Student: What is the target?

Tutor: It is a calponin-homology (CH) domain of Fimbrin-2, an actin-bundling protein from Arabidopsis thaliana.

Student: The target sequence is: LPPEKILLRWMNFQLRKTEYKKTVTNFSSDVKDAEAYTNLLNVLAPEHKNPSHLAVKSSFERAKLVLEHADKMGCRRYLTAKDIVEGSPNLNLAFVAHIFQHRN

The starting design, a 90-residue minibinder, is: MSVPTRAIIAIVDRFNKEGLAKEPGSRARLEELLREGLAKKGRRIVKAKREPGATVLTVDEDNGYYYIVVLIYTPEKRVWVVIARFSPDQ

Where is the site?

Tutor: It is mostly helical. The target contributes Pro3, Glu4, Ile6, Leu7 and Arg9 near its N terminus, then Asp83, Pro89, Asn90, Leu91, Leu93, Ala94, Ala97, His98, Phe100 and Gln101, with Arg77 and Tyr78 in a loop. The binder faces it mainly with four strands. All structures and outcomes here are computed predictions, with no binding measurements behind them.

Student: How does the binder mutant Ala54Ser + Ala84Leu fare?

Tutor: Ala54, in strand 2, touches target Asn90 and Leu91 and has a backbone hydrogen bond to Asn90. Ala84, in strand 4, grazes target Ala97 and Gln101. The mutant ranks about level with the start, which remains the running best. Ser54 adds a hydrogen bond to Asn90, and Leu84 rests against target Ala97, Phe100 and Gln101. Losses elsewhere, including binder Phe86's contact with Phe100, may offset those gains.

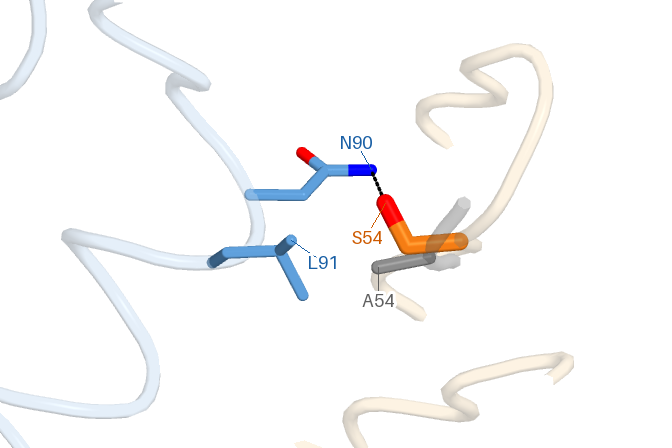
Ala54Ser is shown with target Asn90 and Leu91, with the old side chain gray, the new one orange and target residues blue. Each close-up shows one of several predicted models, with close polar atoms joined by dashes; the text follows the consensus of the predictions, so the two can differ.

Student: What about Trp80Gly?

Tutor: Trp80, in strand 4, lies against target Arg77 and Tyr78. The mutant is a far better predicted binder and becomes the running best. Gly80 hardly reaches Tyr78, so added contact does not explain the gain. Perhaps the bulky indole keeps the sheet from settling beside the target loop.

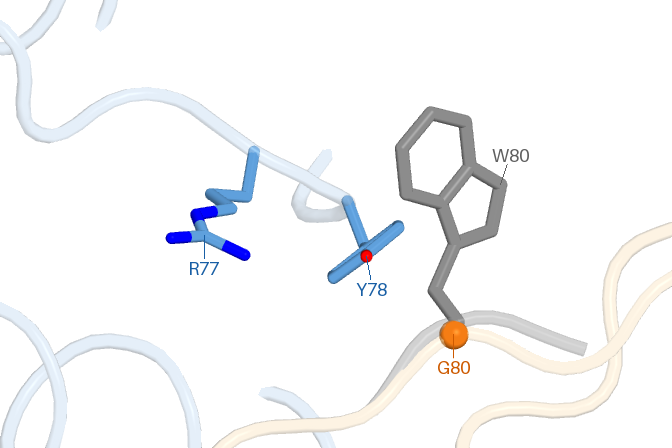
Trp80Gly is shown with target Arg77 and Tyr78.

Student: What does Glu51His do?

Tutor: Glu51, in strand 1, contacts target Pro89 and Asn90 and hydrogen-bonds to the Asn90 backbone. The mutant ranks far worse, so Glu51 stays. The model cannot place this binder reliably, leaving no new contacts to describe. A histidine ring may be unable to reproduce the hydrogen bond that the flexible glutamate makes.

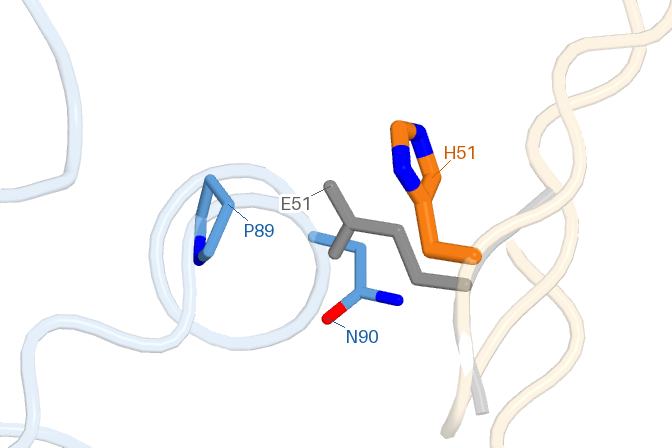
Glu51His appears beside target Pro89 and Asn90.

Student: And Gly53Lys + Val56Ala?

Tutor: Gly53, in a loop, only brushes target Leu91, while Val56, in strand 2, sits against target Asn90. This mutant scores above the running best, and both edits carry forward. Lys53 forms a salt bridge with target Asp83 and lies along Leu91, while Ala56 makes only faint contact. Binder Ile68 and Val82 also gain contact with target Leu93 and Ala94, respectively. The charge pair could help, as could a closer fit of the sheet, but neither edit can be credited alone.

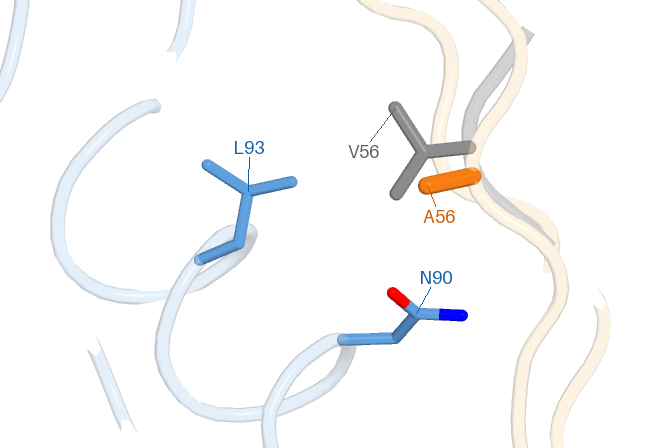
Val56Ala is shown with target Asn90 and Leu93.

Student: What happens with Val81Met?

Tutor: Val81, in strand 4, has only marginal contact with target Arg77 and Tyr78. The ranking is essentially unchanged, and the edit is not kept. Methionine is just as peripheral, so its extra length seems to find nothing to fill.

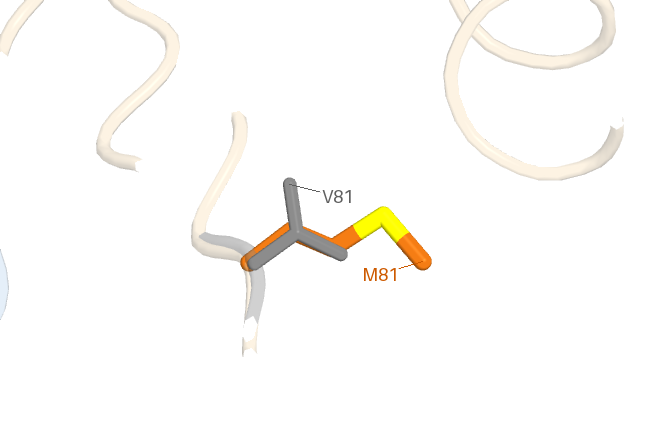
Val81Met is shown with no target residue near enough to draw.

Student: How about Ala56Ile + Phe86Asp?

Tutor: Ala56 skims target Asn90 and Leu93. Phe86, in strand 4, sits in a hydrophobic patch formed by target Pro3, Ile6, Leu7 and Phe100. The mutant is far less likely to bind, by the model, and is dropped. No dependable arrangement of the complex emerges. Burying a carboxylate in that patch would plausibly be costly, though the branched Ile56 may contribute too.

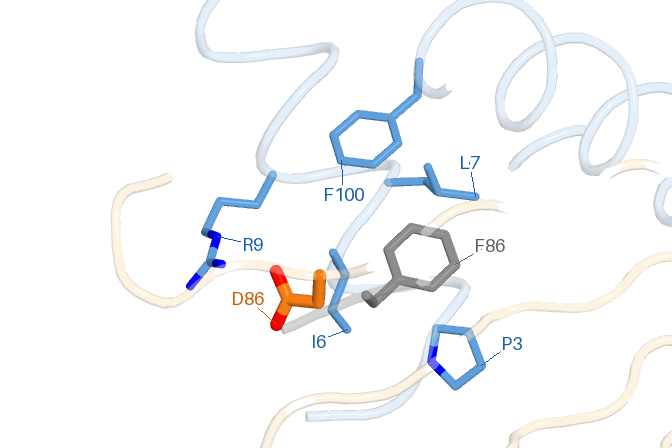
Phe86Asp appears with target Pro3, Ile6, Leu7, Arg9 and Phe100.

Student: What does the charge reversal Arg85Glu do?

Tutor: Arg85, in strand 4, scarcely meets target Phe100 and Gln101. The mutant scores about the same, so Arg85 remains. Glu85 has a backbone hydrogen bond to Gln101, but such a bond needs no particular side chain, which may be why the charge matters little.

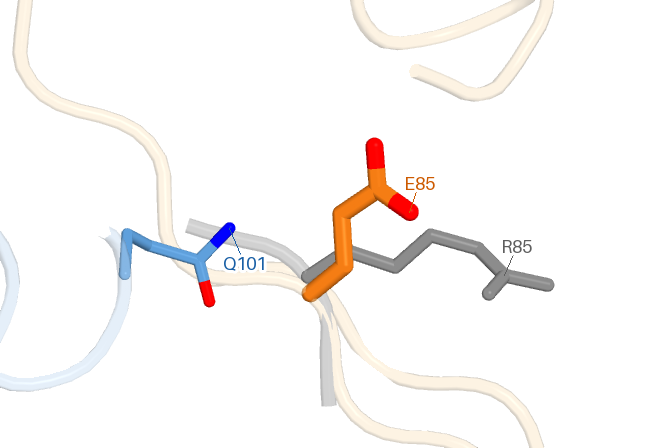
Arg85Glu is shown beside target Gln101.

Student: And Phe86His?

Tutor: The phenyl ring being replaced touches target Pro3, Ile6, Leu7 and Phe100. The mutant is a poorer predicted binder, and Phe86 stays. Of those partners His86 retains only Ile6, although binder Ile68 picks up Leu7. A smaller, more polar ring probably covers this greasy surface less well.

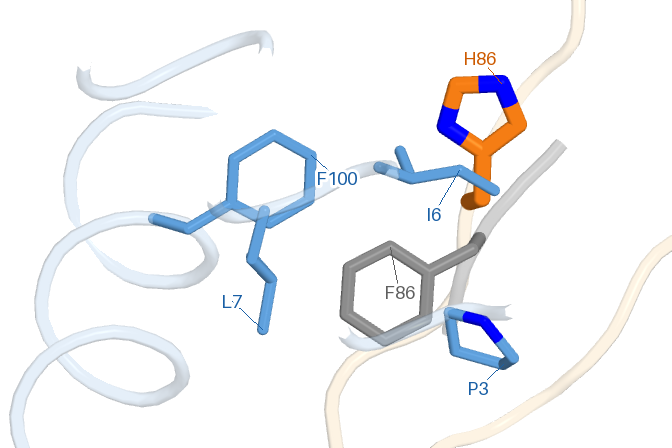
Phe86His is shown with target Pro3, Ile6, Leu7 and Phe100.

Student: How does Ile68Tyr + Gln90Asp fare?

Tutor: Ile68, in strand 3, contacts target Pro3 and Leu93. Gln90, at the binder's C terminus, touches target Ile6 and has a backbone hydrogen bond to target Arg9. The mutant scores far below the running best, and neither edit is kept. Tyr68 holds the old contacts and adds target Ala97. Asp90 touches target Ile6 and Phe100 but lacks the Arg9 bond, and binder Thr58 loses Pro3. Crowding by tyrosine or a charge beside nonpolar residues could be responsible, and the pair does not separate them.

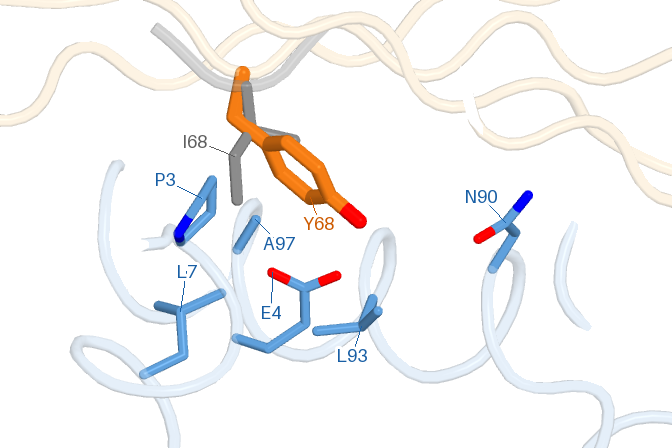
Ile68Tyr appears with target Pro3, Glu4, Leu7, Asn90, Leu93 and Ala97.

Student: What about Tyr66Ser?

Tutor: Tyr66, in strand 3, leans on target Pro3. The mutant ranks better and becomes the running best. Ser66 still touches Pro3, so the contacts do not explain the improvement. One possibility is that a small side chain fits more easily beside the target's N terminus.

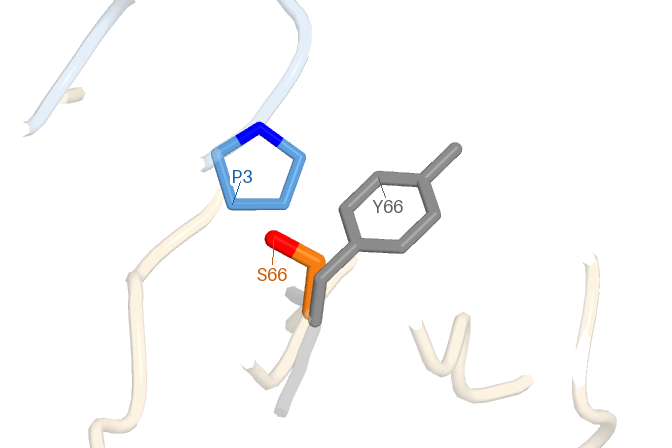
Tyr66Ser is shown beside target Pro3.

Student: What happens with Ala54Val?

Tutor: Ala54 now touches target Leu91 and keeps its backbone hydrogen bond to target Asn90. The mutant is less likely to bind, by the model, so alanine stays. Val54 preserves both interactions and also presses against Asn90, but binder Lys53 loses Leu91 and binder Val70 loses target Leu93. The branched side chain may wedge neighbouring parts of the interface apart.

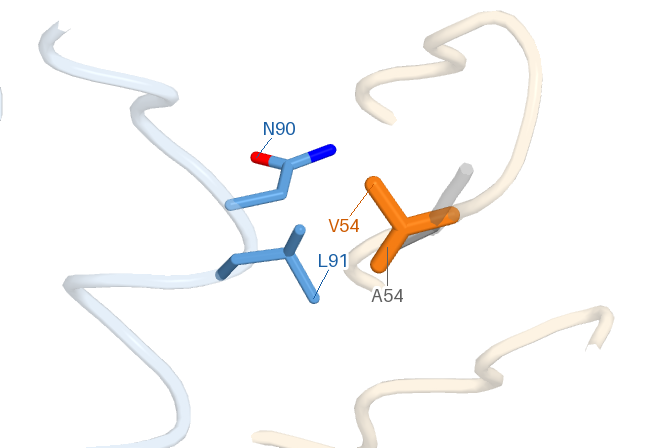
Ala54Val appears with target Asn90 and Leu91.

Student: And Gln90Leu?

Tutor: Binder Gln90 rests on target Ile6, with its backbone bond to target Arg9. The mutant is a comparable predicted binder, and the running best stands. Leu90 makes the same interactions, suggesting that neither depends on glutamine's side-chain amide.

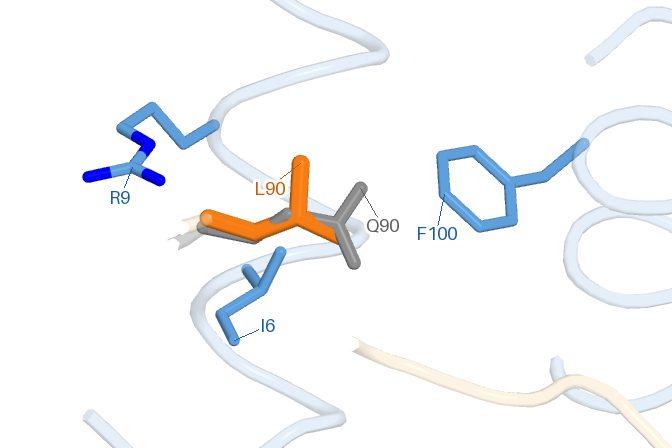
Gln90Leu is shown with target Ile6, Arg9 and Phe100.

Student: What does Phe86Gln do?

Tutor: Phe86 still spans target Pro3, Ile6, Leu7 and Phe100. This mutant ranks far worse and is set aside. Gln86 reaches Pro3 and Ile6 but not Leu7 or Phe100, and binder Gln90 loses Ile6. A polar amide is probably a poor substitute for a broad nonpolar face, since burying it costs hydrogen bonds to water.

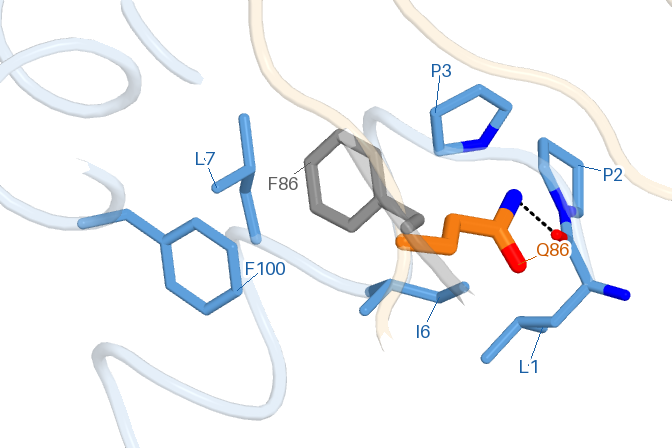
Phe86Gln appears with target Leu1, Pro2, Pro3, Ile6, Leu7 and Phe100.

Student: How about Arg50His?

Tutor: Arg50, in strand 1, makes only glancing contact with target Asn90. The mutant scores about level with the running best, which keeps arginine. His50 is equally remote, so this side chain appears to contribute little to the interface.

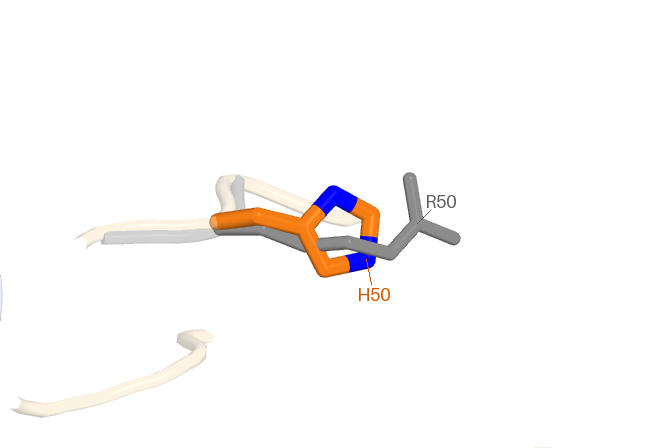
Arg50His is shown with no target residue close enough to include.

Student: How does Arg27Lys + Gly80Ala fare?

Tutor: Arg27, in helix 2, has no lasting contact with the target, and Gly80 just grazes target Tyr78. The mutant ranks about the same, and neither edit carries forward. Lys27 also lacks a stable contact, while Ala80 settles against Tyr78. There seems to be room for a methyl group, consistent with bulk being tryptophan's drawback here.

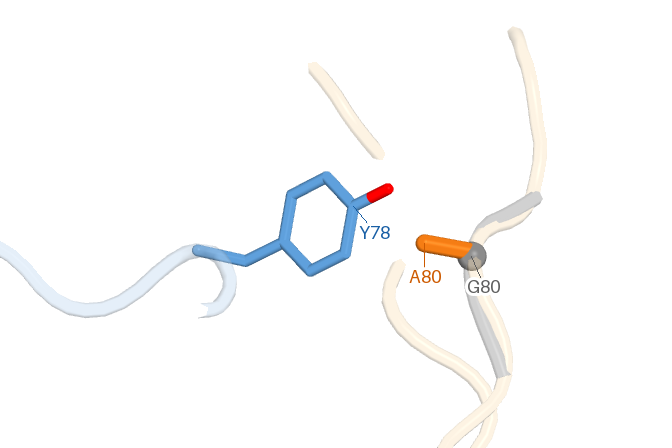
Gly80Ala is shown beside target Tyr78.

Student: What about Thr55Ala?

Tutor: Thr55, in strand 2, only brushes target Asn90. The mutant is about as likely to bind, by the model, and Thr55 remains. Alanine has the same faint contact, so the target apparently makes little use of the threonine hydroxyl.

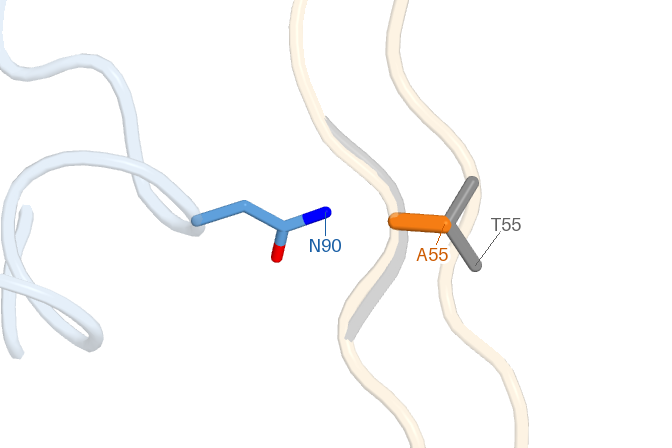
Thr55Ala appears next to target Asn90.

Student: And Ala56Leu + Phe86Ile?

Tutor: In the running best, Ala56 sits against target Asn90, and Phe86 against target Pro3, Ile6, Leu7 and Phe100. The mutant ranks about equally and is not adopted. Leu56 contacts target Leu93 instead. Ile86 keeps Pro3, Ile6 and Phe100, while binder Ile68 takes over Leu7. Another hydrophobic residue can apparently serve at 86, at least alongside Leu56.

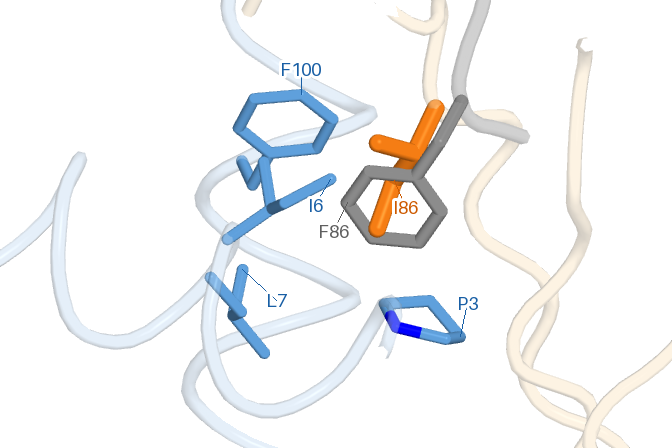
Phe86Ile is shown with target Pro3, Ile6, Leu7 and Phe100.

Student: Which design is best overall?

Tutor: The one carrying Gly53Lys + Val56Ala + Tyr66Ser + Trp80Gly. It is a far better predicted binder than the start, and its interface is modelled with confidence. Its sequence is: MSVPTRAIIAIVDRFNKEGLAKEPGSRARLEELLREGLAKKGRRIVKAKREPKATALTVDEDNGYSYIVVLIYTPEKRVGVVIARFSPDQ

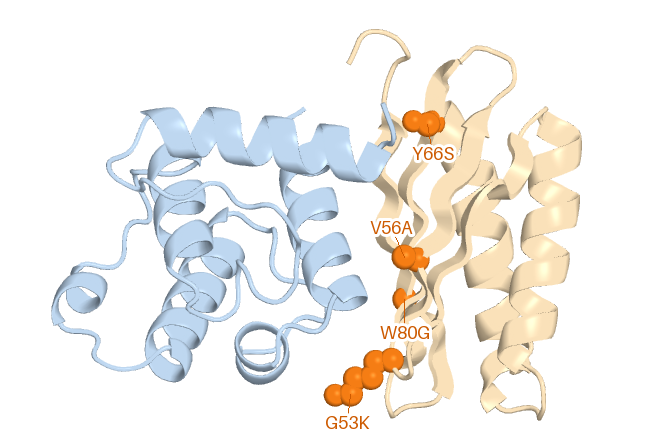
The whole final complex is shown with the target pale blue, the binder pale orange and the side chains that differ from the start as orange spheres.

Student: So what does this target want from a binder?

Tutor: The predictions favor a hydrophobic sheet face over the target's helices. Binder position 86 needs a sizeable nonpolar side chain for the patch of target Pro3, Ile6, Leu7 and Phe100. Binder Ile68, Val70, Ile72 and Val82 extend that face across target Tyr78, Leu91, Leu93 and Ala94, though no mutant isolates their contributions.

Polar anchors lie alongside. Binder Lys49 and Ala54 make backbone hydrogen bonds to target Asn90, and glutamate is strongly favored over histidine at binder position 51, where it bonds to that residue's backbone. Binder Lys53, which pairs with target Asp83, is favored together with Ala56. Further backbone bonds link binder Val81, Arg85 and Gln90 to target Arg77, Gln101 and Arg9, respectively, and the single edits at those binder positions change little.

Elsewhere on the binder, the predictions favor small residues: glycine or alanine at 80, serine at 66 and alanine at 54. They argue against tryptophan at 80, valine at 54, polar or charged residues at 86, and the combination of Tyr68 with Asp90. A larger side chain that touches more of this target does not necessarily improve predicted binding.